Substitutions in a nanobody against a 3-hydroxyacyl-CoA dehydrogenase domain

The target was a 3-hydroxyacyl-CoA dehydrogenase C-terminal domain-containing protein from Alveolata.

Target sequence: MGKTCSTSRDTPGFIANRILMPYINEAIFALYENVGTAEDIDKTMKLGTNVPMGPLTLADFVGLDTCLAIMNVLHNDLGDSKYRPCPLLVNYVNAGFLGRKSGRGFYEY

Starting nanobody, numbered sequentially along the chain: QVQLQESGGGLVQAGGSLRLSCAASGTSVSQNEMGWYRQAPGKERELVASIIYLGITNYADSVKGRFTISRDNAKNTVYLQMNSLKPEDTAVYYCAVIKDSTGSGKNATFYWGQGTQVTVSS

Predicted structure:
Amino acid sequence: MGKTCSTSRDTPGFIANRILMPYINEAIFALYENVGTAEDIDKTMKLGTNVPMGPLTLADFVGLDTCLAIMNVLHNDLGDSKYRPCPLLVNYVNAGFLGRKSGRGFYEY
Amino acid sequence: QVQLQESGGGLVQAGGSLRLSCAASGTSVSQNEMGWYRQAPGKERELVASIIYLGITNYADSVKGRFTISRDNAKNTVYLQMNSLKPEDTAVYYCAVIKDSTGSGKNATFYWGQGTQVTVSS
Repeated sequence: MGKTCSTSRDTPGFIANRILMPYINEAIFALYENVGTAEDIDKTMKLGTNVPMGPLTLADFVGLDTCLAIMNVLHNDLGDSKYRPCPLLVNYVNAGFLGRKSGRGFYEY
Repeated sequence: QVQLQESGGGLVQAGGSLRLSCAASGTSVSQNEMGWYRQAPGKERELVASIIYLGITNYADSVKGRFTISRDNAKNTVYLQMNSLKPEDTAVYYCAVIKDSTGSGKNATFYWGQGTQVTVSS
């Protein structure tokens, strides 16, 4: 993950997305299923794994449209339903909540 | 106390290159979101490029493919390599560190450098 990111629809592992995007998608599922608030989920993961940024903040940085595109590639290429994008992610992208770049994602900017 | 010192700006002809540097003290470039922003006269400050602790980067559409953000953790320094410069890239360029103590995005604090002028002549 210390490399410059590039987006390619046919290279699903290029930016180490094989693990990071499913991790983000699972955090979105947790939000979708009311396991906790966005803040609770991010704080728990930040403190529990000693990283500077929780998964929902990370999603907003990457861009929700980018996260969705990568999850779709993983889902299609790997053929396993565990890679399906969370419906909440799809709904946010359709609503234009794309994260930092749009002024709103899971948080307001 | 967080301090950021930009350098490397100057006058360059269109099509040329410059490399900006941002030396940080009082904070770690490896543990924070770091960004380059620019402000042209009469315009709002806009994001140019940013990098987070995982090394994931973002770029403004206007600079994609031409600019590269990078960092040297040992020197605690962030760089902006600017290639194929255009007159519309003329601006004061600011280094920023973005701190979010909660991880929530709501309480993000920006710390700014003094800025370095980049002027691209046609």

All structures and outcomes here were predicted rather than measured, and real binding may differ.

The first variant, Q31R, outperformed the starting design in silico. In CDR1, the glutamine had only grazed target P52, whereas arginine rested on that proline and hydrogen-bonded to the backbone of target N50. Its longer reach probably helped, and this became the working design.

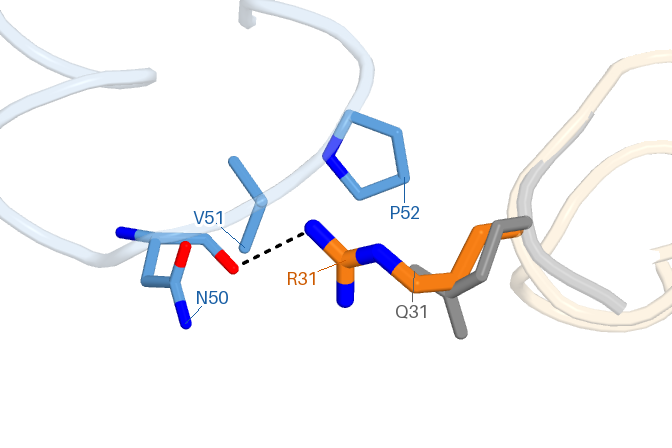
Q31R beside target N50, V51 and P52, with the old side chain gray, the new one orange and target residues blue. In every panel, a dashed line is a polar contact in that particular model; the text goes by what most predictions agree on, which may be fewer bonds.

R31K+T57I+G103I was far inferior by the score. Lysine kept the charge but lost the bond to target N50 and most of the contact with P52. Binder I57 made no lasting contact, while I103 in CDR3 put a hydrophobic group against the charged target residues D42 and K43. The blame could not be divided among the three.

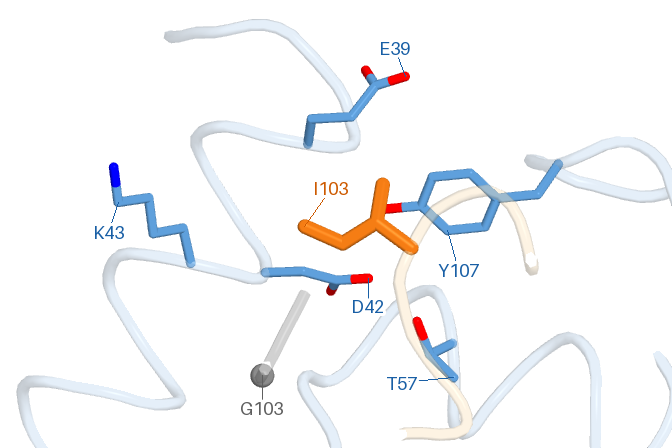
G103I near target D42 and K43, with the old binder laid onto the new pose.

For Y53F+T57S+N58R, all in CDR2, the predicted effect was positive. F53 stayed on target P52 and M53 but left V51, and S57, like the threonine, merely brushed target F61. R58 gave up a hydrogen bond to the backbone of target F61 and lay against both F61 and R100, despite the latter's like charge. Binder I56 also left target V62. These contacts did not readily explain the gain, but all three substitutions entered the working design.

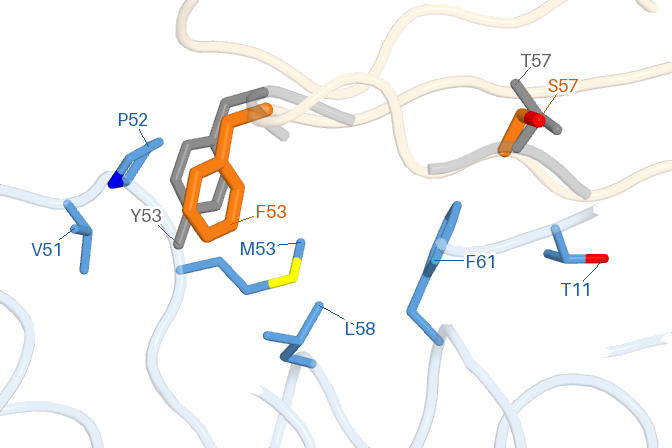
Y53F and T57S with target V51, P52, M53 and F61.

R31M underperformed the working design in silico. Methionine still covered target P52, but its side chain could not donate a hydrogen bond to N50. That loss apparently outweighed new contacts from binder I56 to target V62 and from the backbone of binder D100 to target K46.

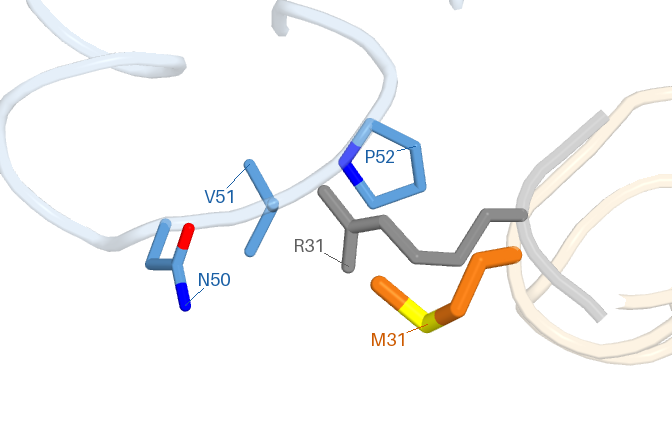
R31M beside target N50, V51 and P52.

I52V+S101Y left the score essentially unchanged and was not kept. The smaller valine preserved the contacts with target M53 and F61, binder I56 gained one with target L58, and Y101 in CDR3, like the serine, found no steady partner.

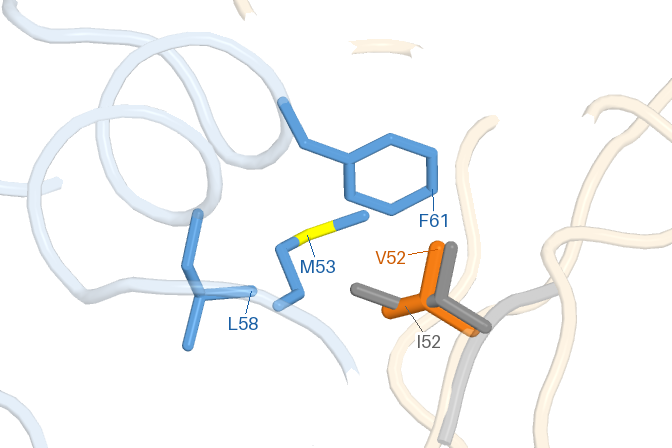
I52V among target M53, L58 and F61.

The predicted effect of S101Y alone was neutral. The tyrosine again held no lasting contact, and although binder I56 reached target V62, the working design stayed as it was.

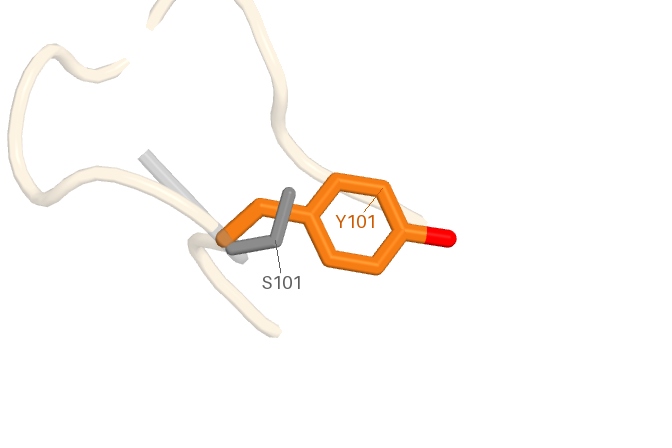
S101Y, with no target residue near enough to draw.

R31T+I52F+G105S underperformed badly in silico. The nanobody could no longer be placed reliably, so there were no new contacts to interpret. Threonine may have been too short to replace arginine at target N50 and P52, or phenylalanine too bulky against target M53 and F61.

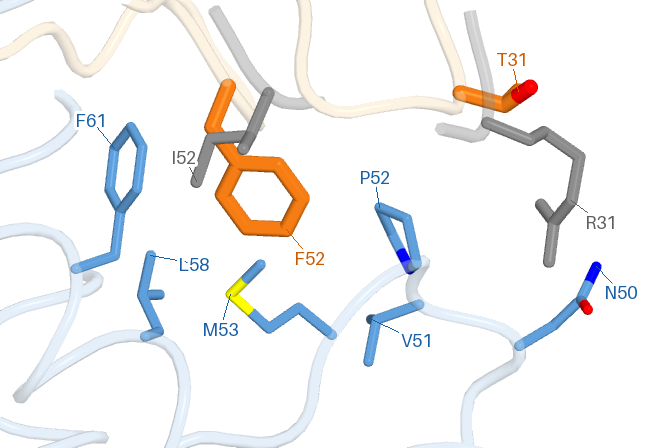
I52F and R31T with target N50, P52, M53 and F61.

F53G had a strongly negative predicted effect. Removing the ring abolished this position's contacts with target P52 and M53, and binder R31 also came off P52. The ring probably both buried nonpolar surface and steadied the neighboring contact, neither of which a flexible glycine could do.

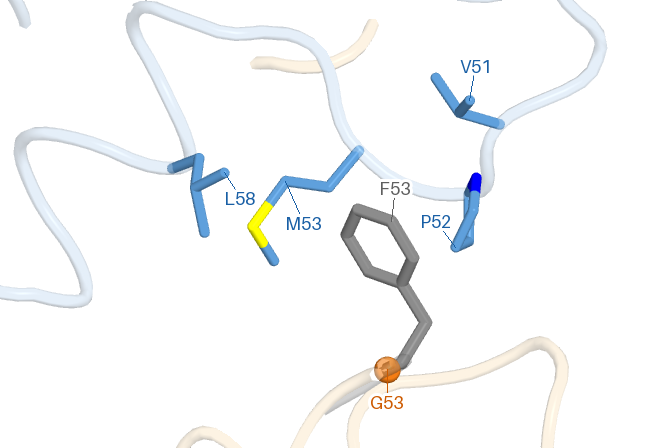
F53G beside target V51, P52, M53 and L58.

By the score, R31L+R58N+G105T was much inferior. Leucine lost the bond to target N50 and scarcely met P52. Binder N58 recovered its bond to the target F61 backbone but left R100, while T105 settled against target Y109. The pose shifted and binder S104 lost target Y107, so no single cause stood out.

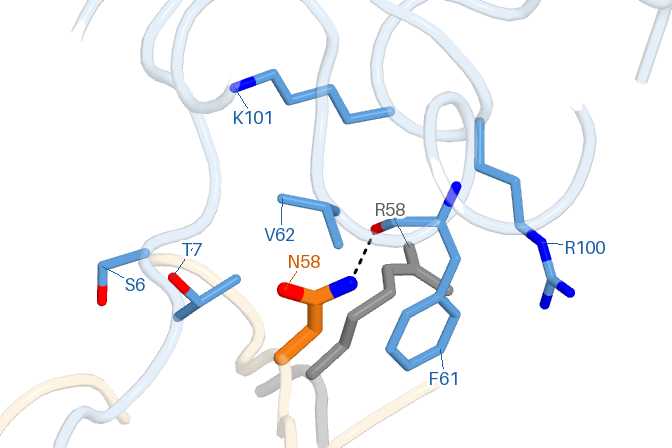
R58N near target F61, V62 and R100.

With F53L+S57L+G105L, the predicted effect was sharply negative, and no dependable binding arrangement emerged. Losing the aromatic ring over target P52 and M53 was a plausible cause, given F53G, but the three leucines were not tested apart.

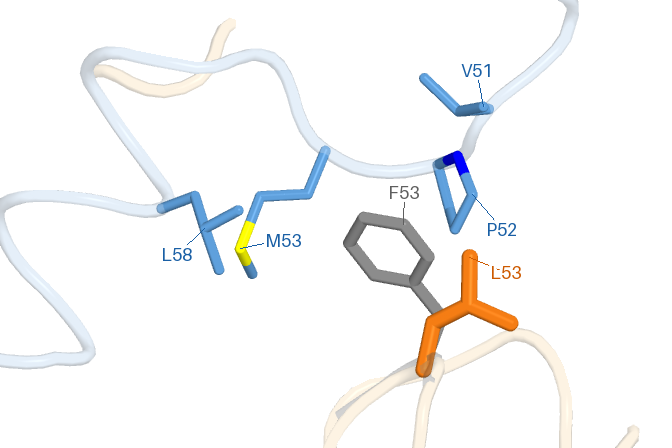
F53L beside target V51, P52, M53 and L58.

I56V was inferior by the score. Both side chains lay against target F61 from CDR2, so the contacts did not explain the difference. Isoleucine's extra carbon may have filled the space better.

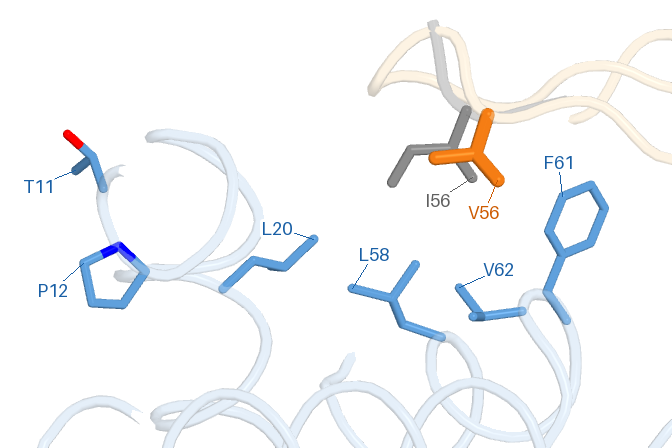
I56V among target L20, L58, F61 and V62.

R58F underperformed by a wide margin in silico. Arginine had spanned target F61 and R100, but with phenylalanine the prediction did not settle on a trustworthy pose. Since asparagine had also been accommodated, the site perhaps suited polar side chains better than a rigid hydrophobic ring.

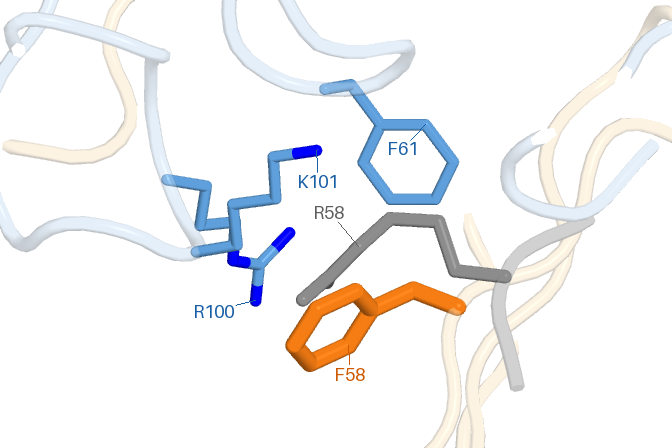
R58F near target F61, R100 and K101.

S101Y+G105L was superior by the score and became the working design. Y101 now leaned on target M53 and hydrogen-bonded through its backbone to target K46. Where glycine had skimmed target E108 and Y109, L105 nestled against R100 and Y109. Binder T102 gained target K43 and binder I56 gained V62, while binder E33 left target F61. Because S101Y alone had been neutral, the leucine appeared necessary, either for its own contacts or for bringing the tyrosine into play.

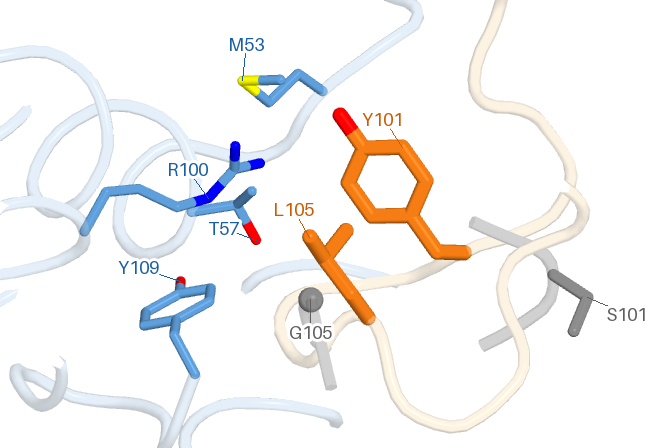
S101Y and G105L with target M53, T57, R100 and Y109.

T102Y+G103N had a negative predicted effect. Y102 lost the threonine's contact with target K43, and N103 made only glancing contacts, including with target E39 and D42. The bond from binder Y101 to target K46 also disappeared, suggesting that the larger side chains disturbed the seating of CDR3.

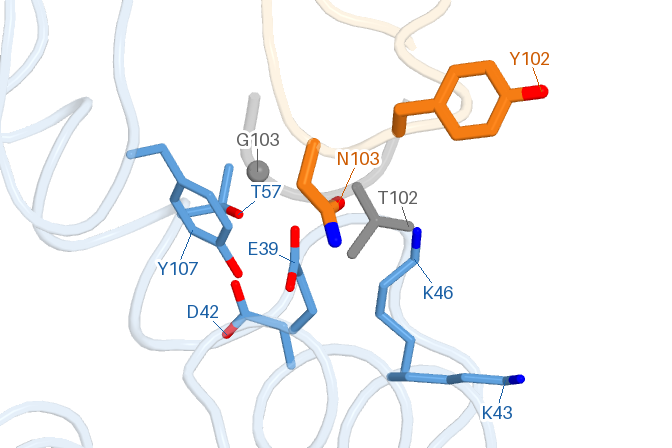
T102Y and G103N near target E39, D42, K43 and K46.

I52Y+I56P+S57L greatly underperformed in silico. Y52 spread onto target P52 and L58, P56 kept target V62 but lost F61, and binder L57 had no stable partner. The pose moved, forming new contacts that included a salt bridge from binder D100 to target K46. However, binder R31 and F53 both left target P52, and the salt bridge from binder E33 to target R100 broke. The new contacts seemingly could not replace the old.

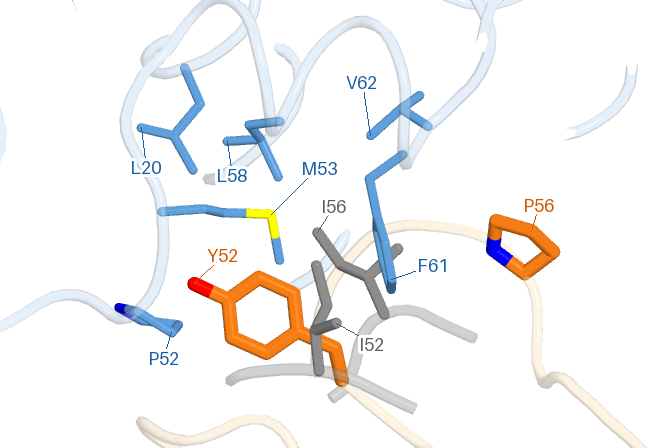
I52Y and I56P with target P52, M53, L58, F61 and V62.

The reversion F53Y was about level with the working design by the score and was not adopted. Tyrosine retained target P52 and M53 and added V51, which suggested that the ring mattered more than the hydroxyl.

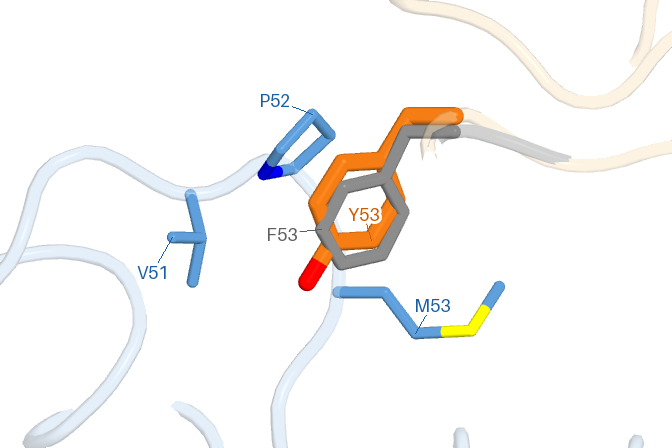
F53Y beside target V51, P52 and M53.

R31Y+F53I+G103L proved far inferior by the score and yielded no credible pose. It altered two residues resting on target P52 and replaced a glycine lying close to target T57, Y107 and Y109. Any of these could have been responsible.

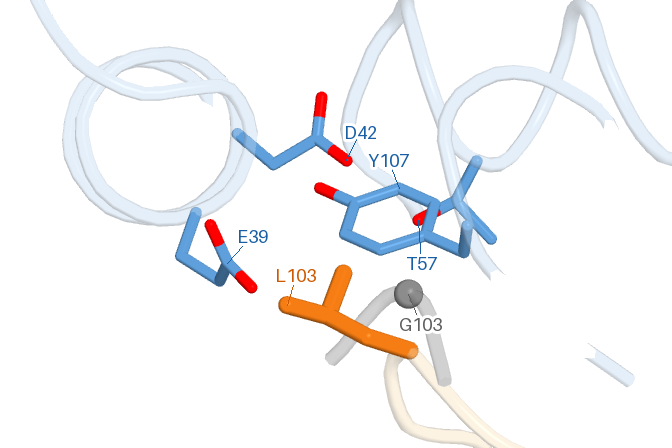
G103L near target E39, D42, T57 and Y107.

The best design overall carried Q31R+Y53F+T57S+N58R+S101Y+G105L. It far outperformed the starting nanobody in silico, and its interface was predicted with confidence.

Final sequence: QVQLQESGGGLVQAGGSLRLSCAASGTSVSRNEMGWYRQAPGKERELVASIIFLGISRYADSVKGRFTISRDNAKNTVYLQMNSLKPEDTAVYYCAVIKDYTGSLKNATFYWGQGTQVTVSS

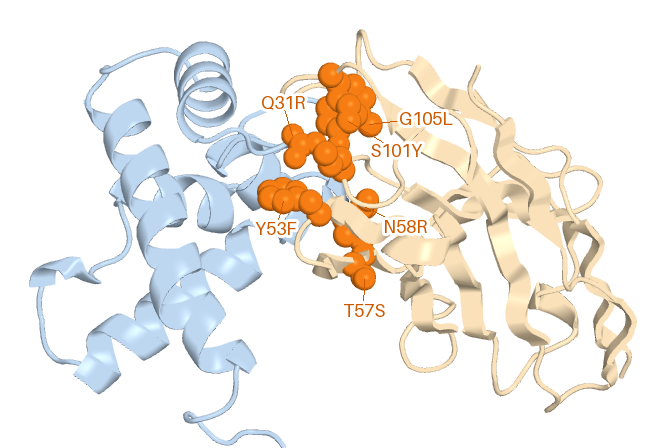
The final complex, with the target pale blue, the binder pale orange and side chains that differ from the start as orange spheres.

The predictions favored a binder that covered the target's nonpolar P52, M53, F61 and V62 with CDR2. That meant an aromatic ring at binder position 53, isoleucine or valine at 52 and isoleucine at 56, supported by binder S50 on target F61 and binder L54 on target L20. Arginine did best at binder position 31, on target P52, although its bond to N50 was not among the final contacts. Target R100 was met by a salt bridge from binder E33 and by packing from binder R58. In CDR3, the favored pairing was Y101 with L105, reaching target K46, M53, R100 and Y109.

The predictions argued against stripping the ring from binder position 53, shortening I56, or placing methionine at 31 or phenylalanine at 58. Aromatic residues at binder position 52 and replacements for G103 also appeared only in inferior variants, but always alongside other substitutions, so those cautions were less certain.